Student: How can a binder grip a site where helices mix arginines, a glutamate and hydrophobic side chains, beside a loop with exposed backbone? The target is methylated-DNA-(protein)-cysteine S-methyltransferase from Saccharophagus degradans.

Target: MSKDAIYIALAQIPQGKVVSYGELGRRAGLANAGRYVGTTLKQLPPNTQLPWHRVVNSKRELSFPEGSECHVRQRRRLEAEGIVFINGRIDKSNFIN

Starting nanobody, numbered sequentially: QVQLQESGGGLVQAGGSLTLSCAVSGLTSSNNVMGWFRQAPGKEREFVAAIISSDGRTYYTDSVKGRFTISRDNAKNTVFLQMNSLKPEDTAVYYCAAMSNPPYFNVNSELDYMYWGQGTQVTVSS

Modelled complex:
Amino acid sequence: MSKDAIYIALAQIPQGKVVSYGELGRRAGLANAGRYVGTTLKQLPPNTQLPWHRVVNSKRELSFPEGSECHVRQRRRLEAEGIVFINGRIDKSNFIN
Amino acid sequence: QVQLQESGGGLVQAGGSLTLSCAVSGLTSSNNVMGWFRQAPGKEREFVAAIISSDGRTYYTDSVKGRFTISRDNAKNTVFLQMNSLKPEDTAVYYCAAMSNPPYFNVNSELDYMYWGQGTQVTVSS
């Protein structure tokens, strides 16, 4: 299933690196699938070990509103991996494209 | 704003039982997670149990499965941890924790919980 291909690709994103929704789709063998990837990530179970926090938008920013709980959770996880945000953006050196 | 207050801790002999309570105020999301974590002296804080408000699903760390039960009183905004067959290894400070607005979380990850109580001491003597 396409969902399984996304999960397999997600599992391969290393600690300290992030990928865009579109690039994760391409790594799963799907063209132009960024929206589908986003929908698929929402379906992860509450005990998932998959690194959903390593998926960001193409501007290297978190997709959630600043101050929301989802934004705080993702930022905390990425900072714990050593990622630094400058003006809400992750450096290109951490971005797999 | 959101406040969590634990109670029910104390000293109990091995094999005994204890019920912890967590009074919750200010948590407005109907889609929330309540959890219990514990920290033994000299150890990292670890996940114990969680309950998902929307469907009542529960999760437990392996060492407490079959002995501990997490539950929620919907009418009183109170979360409980029933602890049976207690062992000296269960001695710890127990913390109640909460988060709202799933998705994108793991019930096991303390980093994902937004709100924390001050903790209650549980001591299990041999």

Tutor: It has to satisfy charge, shape and hydrogen bonding together, here mainly through its CDR3 loop, positions 99 to 115. The structures and binding effects are all computed, and none has been tested experimentally. Each variant mutates the best binder so far, the parent sequence.

Student: Does p.Leu111Ile with p.Asp112Glu help or harm binding?

Tutor: It harms predicted binding greatly, and no reliable complex emerges. In the parent, Leu111's backbone hydrogen-bonds to target Arg76, while Asp112 lies against target Arg73 and forms a salt bridge with Arg77. Glutamate keeps the charge, so its extra length or isoleucine's branching may be responsible.

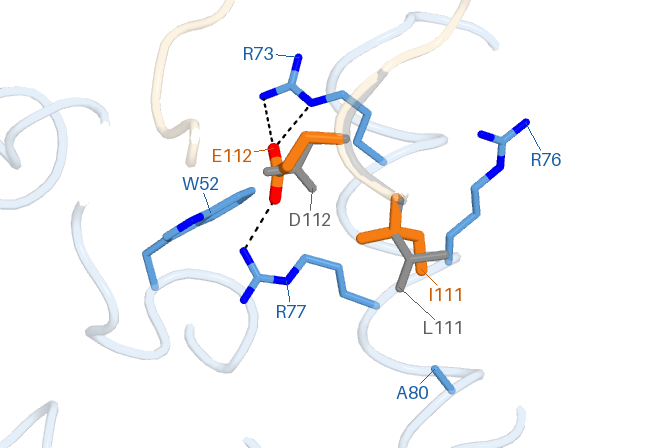
Mutations p.Leu111Ile and p.Asp112Glu near target Arg73, Arg76 and Arg77, with old side chains gray, new ones orange and target residues blue. These views use one predicted model apiece and draw its polar contacts as dashes; only those that persist from model to model count as bonds in the text.

Student: True or false: p.Ser109Ala with p.Tyr113Phe changes binding very little.

Tutor: False; predicted binding deteriorates. Position 109 still grazes target Arg77, and 113 keeps its backbone bond to Arg76. Binder Ser100 and Asn101 lose backbone bonds to target Arg73, so removing the hydroxyls may shift the loop.

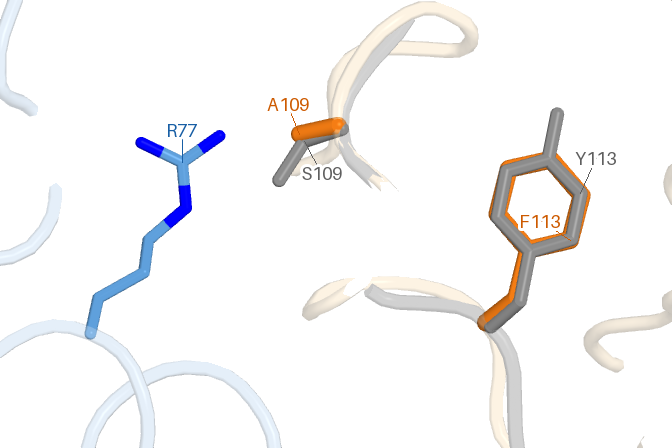
Mutations p.Ser109Ala and p.Tyr113Phe, with target Arg77.

Student: Do p.Met99Leu and p.Asn101Ser make the binder less effective?

Tutor: No, more effective in the model, and this becomes the parent sequence. Leu99 touches target Arg73 less than methionine does. Ser101, however, keeps the backbone bond to Arg73, adds one to target Glu69 and nestles against it. That may help, though the mutations are not separated.

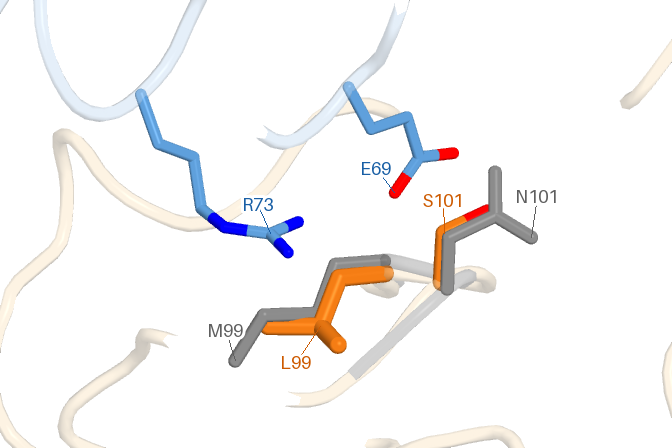
Mutations p.Met99Leu and p.Asn101Ser beside target Glu69 and Arg73.

Student: Does p.Pro103Gln with p.Asn108Arg improve or worsen binding?

Tutor: It improves predicted binding, and both carry forward. Gln103 gives up proline's contact with target Lys42 but retains the backbone bond to Arg73. Position 108 goes from brushing target Gln49 to having no lasting partner. Binder Asp112 gains a backbone bond to Arg73, perhaps because the loop settles differently without proline.

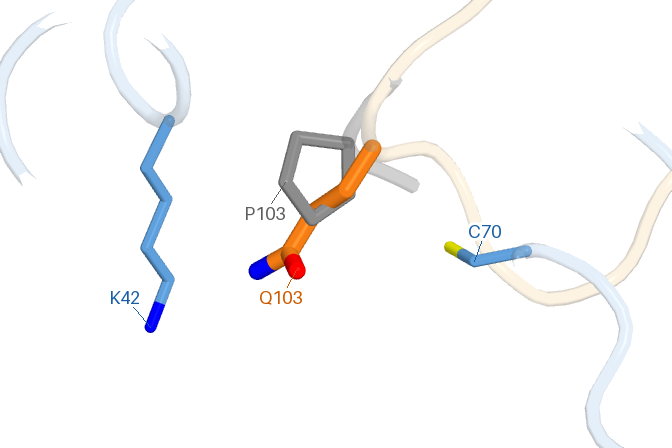
Mutation p.Pro103Gln near target Lys42 and Cys70.

Student: Does the variant with p.Pro102Leu and p.Met114Ile bind more tightly?

Tutor: No, predicted binding is essentially unchanged, so the parent stays. Neither residue at 102 engages the target steadily. Ile114 keeps methionine's contacts with target Glu69 and Val72 but loses Arg73, which binder Leu99 now covers.

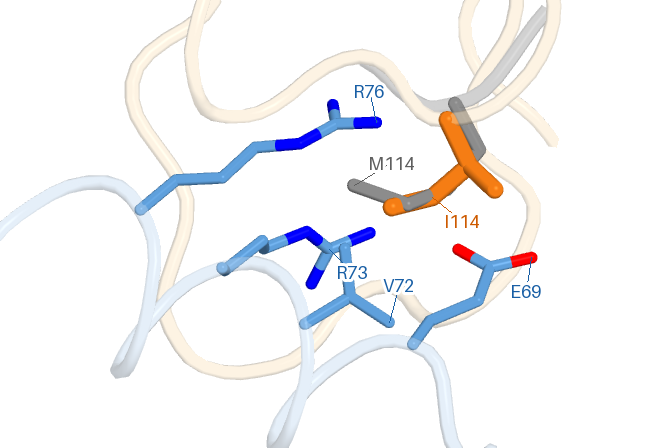
Mutation p.Met114Ile beside target Glu69, Val72 and Arg73.

Student: Would p.Ser100Asp with p.Phe105Ala outcompete the parent?

Tutor: No, it would be expected to lose badly. Ser100's hydroxyl hydrogen-bonds to target Glu69, whereas aspartate loses that bond and brings like charges together. Alanine also loses the ring's contact with target Pro46. Either could be costly.

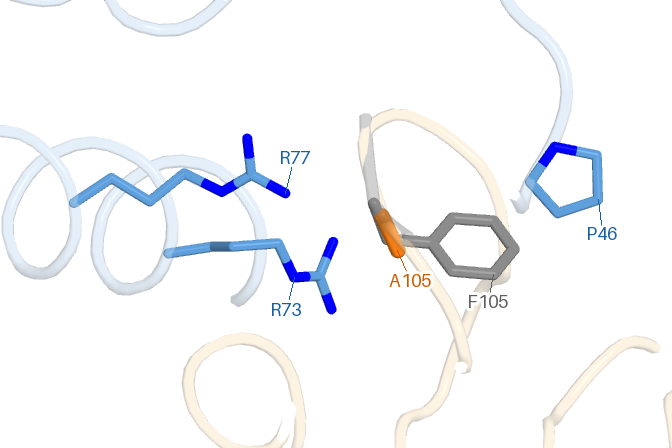
Mutation p.Phe105Ala near target Pro46 and Arg73.

Student: Is p.Leu99Ile with p.Asp112Asn helpful or harmful?

Tutor: Very harmful, by prediction, with no dependable binding arrangement. Leu99 only skims target Glu69 and Arg73, but Asp112 pairs with target Arg77. Neutral asparagine cannot form that salt bridge, making it the likelier suspect.

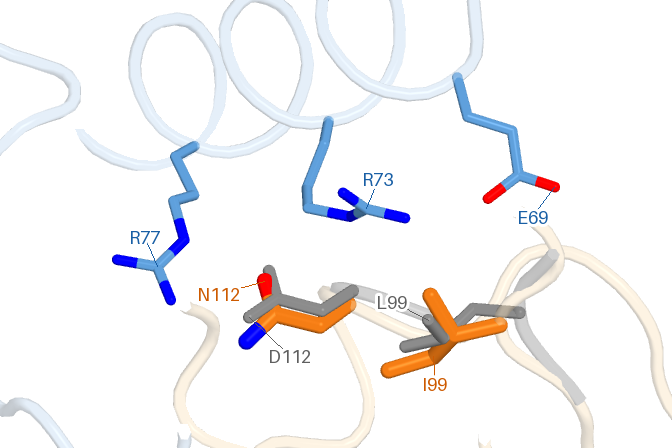
Mutations p.Leu99Ile and p.Asp112Asn, laid onto the parent's pose near target Glu69, Arg73 and Arg77.

Student: True or false: p.Phe105Trp with p.Asp112Asn makes little difference.

Tutor: False; modeled binding deteriorates sharply, again without a trustworthy complex. The recurring asparagine strengthens the case for a negative charge at 112, although tryptophan may also crowd the space that Phe105 fills against target Pro46 and Arg73.

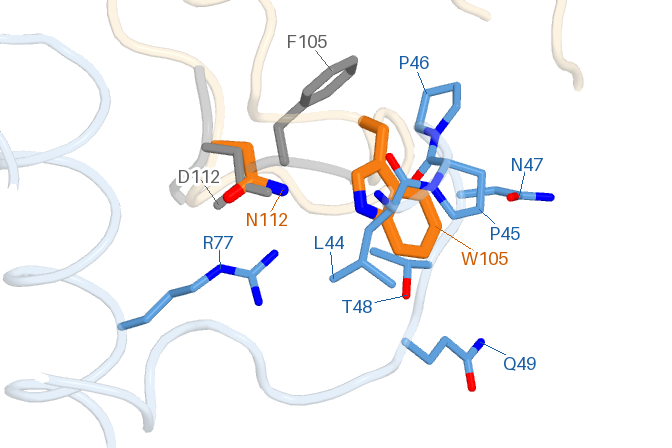
Mutations p.Phe105Trp and p.Asp112Asn, laid onto the parent's pose near target Pro46, Asn47 and Arg77.

Student: Do p.Asp55Gly, p.Ser109Val and p.Met114Ile leave the binder less effective?

Tutor: No, it is predicted to be more effective, and all three join the parent sequence. Position 55, in CDR2, has no steady target partner before or after, and 109 still grazes target Arg77. Ile114 again rests on target Glu69 and Val72, while binder Tyr104 gains target Leu44. Similar shifts accompany the earlier, neutral Ile114 variant, so the contacts leave this gain unexplained.

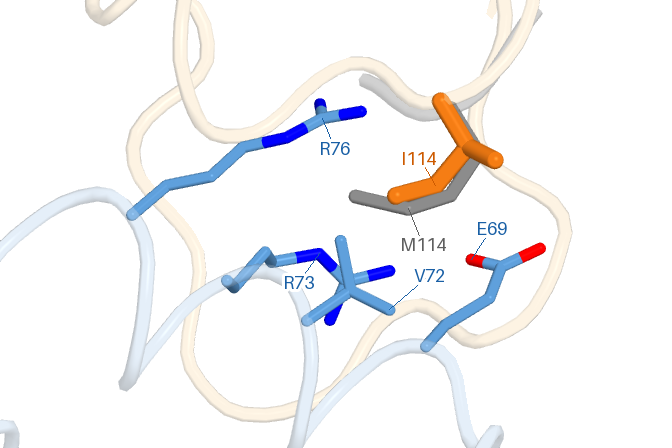
Mutation p.Met114Ile with target Glu69, Val72, Arg73 and Arg76.

Student: Do p.Ser100Thr, p.Leu111Asn and p.Tyr115Glu improve or worsen things?

Tutor: They worsen predicted binding considerably. Thr100 preserves serine's bonds to target Glu69. Asn111 keeps the backbone bond to target Arg76 but loses leucine's nonpolar contact with it. Glu115 drops tyrosine's faint contact with Glu69 and adds a possibly unwelcome charge. Binder Tyr104 also loses target Leu44 and Cys70.

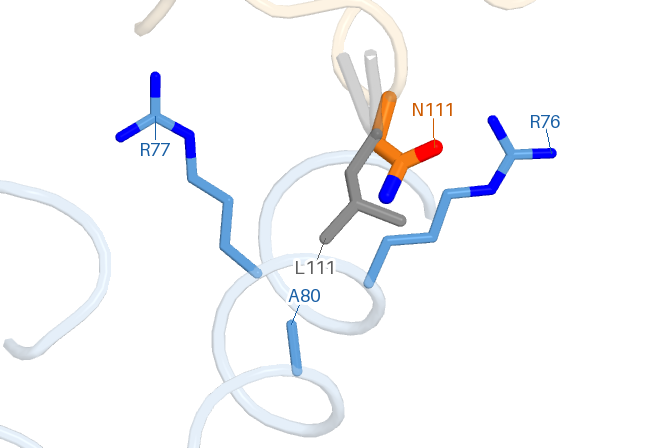
Mutation p.Leu111Asn near target Arg76, Arg77 and Ala80.

Student: Is binding tighter with p.Leu99Met and p.Ser101Thr?

Tutor: No, it is about the same in the model, and the parent stands. Met99 touches target Arg73 more lightly than leucine. Thr101 keeps the backbone bonds and hydrogen-bonds to target Glu69 through its side chain, suggesting that either small hydroxyl residue fits.

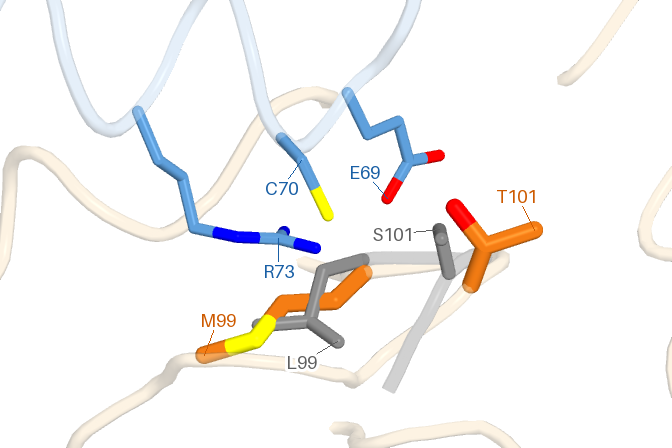
Mutations p.Leu99Met and p.Ser101Thr beside target Glu69 and Arg73.

Student: Would p.Val107Phe with p.Ile114Trp outcompete the parent?

Tutor: No, it would be expected to lose by a wide margin. Phe107 still touches target Asn47 but moves its backbone bond from there to Pro46. Trp114 meets the same target residues as isoleucine, Glu69 and Val72. Binder Tyr104 loses its bond to target Lys42's backbone, so the larger rings may displace the loop.

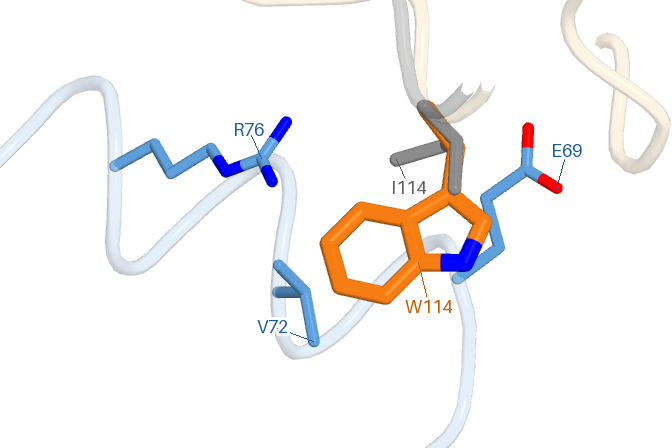
Mutation p.Ile114Trp beside target Glu69, Val72 and Arg76.

Student: Does p.Ser101Gln with p.Asn106Lys help or harm?

Tutor: It harms predicted binding severely, leaving the binder with no convincing placement. Glutamine may be too long for serine's spot against target Glu69. Asn106 lightly touches the target's Asn47 loop and Arg77, which could repel lysine.

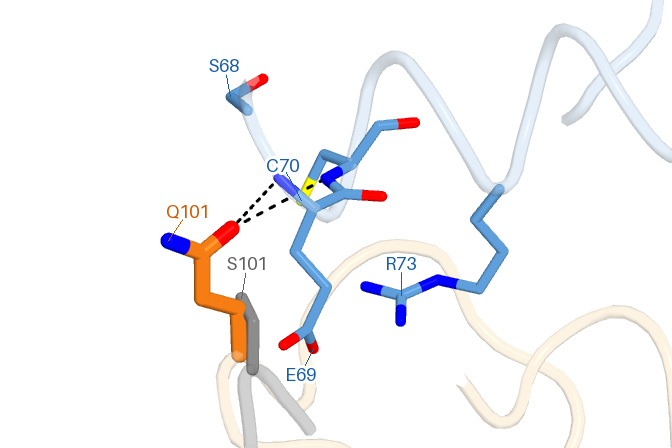
Mutation p.Ser101Gln near target Glu69, Cys70 and Arg73.

Student: True or false: p.Ser101Asp with p.Asn106Gln hardly changes binding.

Tutor: False; computed binding deteriorates. Gln106 reaches further than asparagine, hydrogen-bonding to target Arg77 and the backbone of Thr48 and Leu50. But Asp101, while keeping serine's contacts, sets a negative charge against target Glu69, and binder Tyr104 loses its Lys42 bond and Leu44 contact. Those costs may outweigh the new bonds.

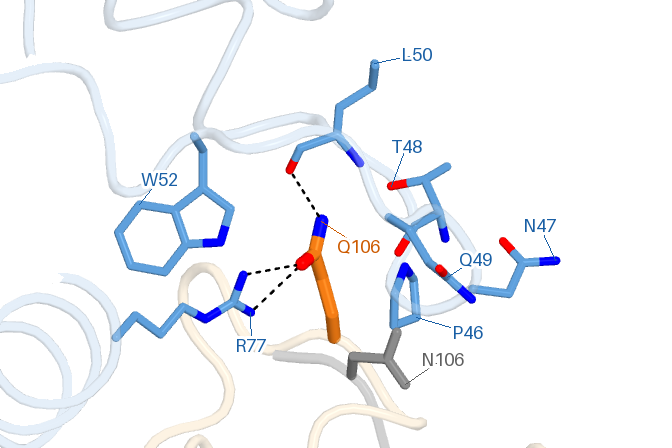
Mutation p.Asn106Gln near target Thr48, Gln49, Leu50 and Arg77.

Student: Do p.Leu99His, p.Gln103Tyr and p.Leu111Trp make the binder less effective?

Tutor: Yes, far less in the prediction, which finds no credible complex. The parent's leucines lie against target Arg73 and Arg76, and Gln103 now bonds to target Lys42's backbone. Rings may fit these places poorly, but no single culprit is identifiable.

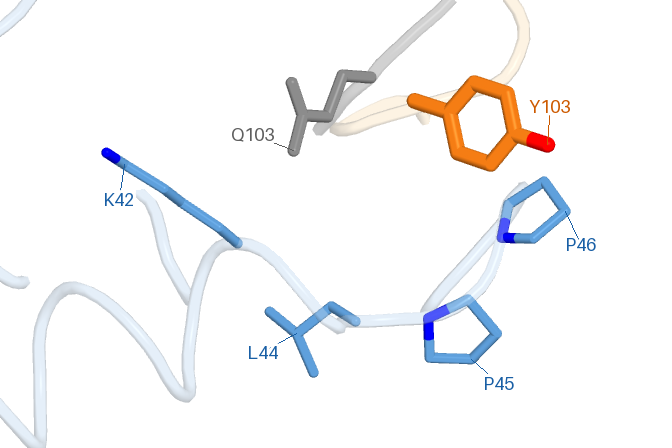
Mutation p.Gln103Tyr near target Lys42, Leu44 and Pro46.

Student: Does p.Gln103Asn with p.Leu111Ile improve or worsen binding?

Tutor: It worsens predicted binding greatly. Asn103 loses glutamine's bond to target Lys42, presumably being too short, and binder Phe105 loses its hold on target Asn47. Ile111 keeps target Arg76 and adds Arg77, yet both variants containing it fare badly, so it remains suspect too.

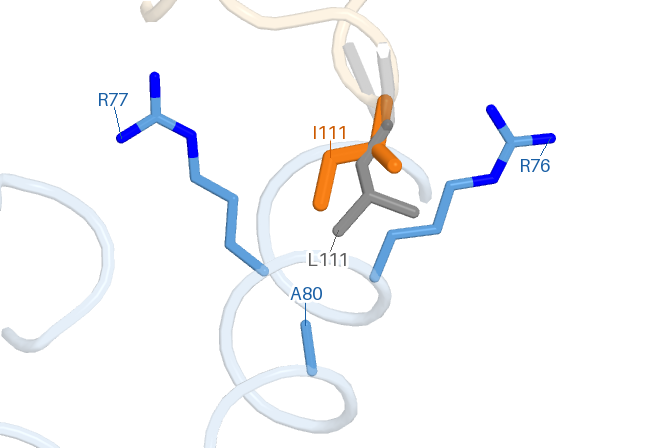
Mutation p.Leu111Ile beside target Arg76, Arg77 and Ala80.

Student: Which design is best overall?

Tutor: The one carrying p.Asp55Gly, p.Met99Leu, p.Asn101Ser, p.Pro103Gln, p.Asn108Arg, p.Ser109Val and p.Met114Ile. It is predicted to bind far better than the start, with a confidently modeled interface.

Final sequence: QVQLQESGGGLVQAGGSLTLSCAVSGLTSSNNVMGWFRQAPGKEREFVAAIISSGGRTYYTDSVKGRFTISRDNAKNTVFLQMNSLKPEDTAVYYCAALSSPQYFNVRVELDYIYWGQGTQVTVSS

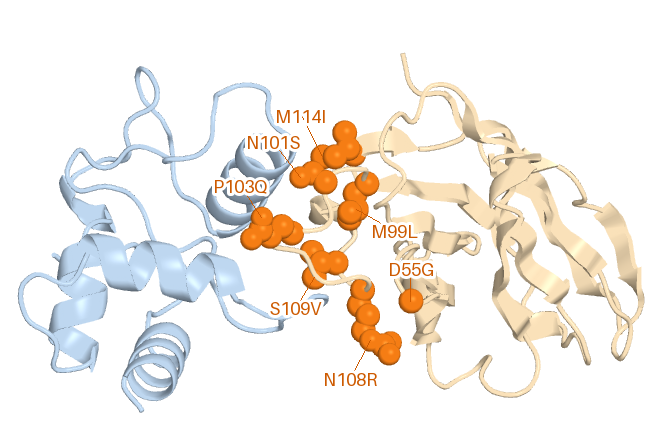
The final complex, with the target pale blue, the binder pale orange and side chains that differ from the start as orange spheres.

Student: What does this target want from a binder?

Tutor: The predictions favor a CDR3 that meets the target's arginines with backbone hydrogen bonds, plus Asp112 opposite Arg77 and Leu111 along Arg76. Near target Glu69, they favor small, neutral hydroxyl residues at 100 and 101, and isoleucine or methionine at 114, reaching Val72. Leucine or methionine suits 99.

Binder Tyr104, never mutated here, sits among target Leu41, Lys42, Leu44, Trp52, Phe64 and Cys70. Beside it, the favored design has Gln103 reaching the target's Lys42 backbone, and Phe105 and Val107 holding its Pro46–Asn47 loop.

The predictions argue against acids near Glu69, replacing Asp112 or Leu111, and larger rings along the interface. Since every variant combines mutations, these preferences for individual positions remain inferences.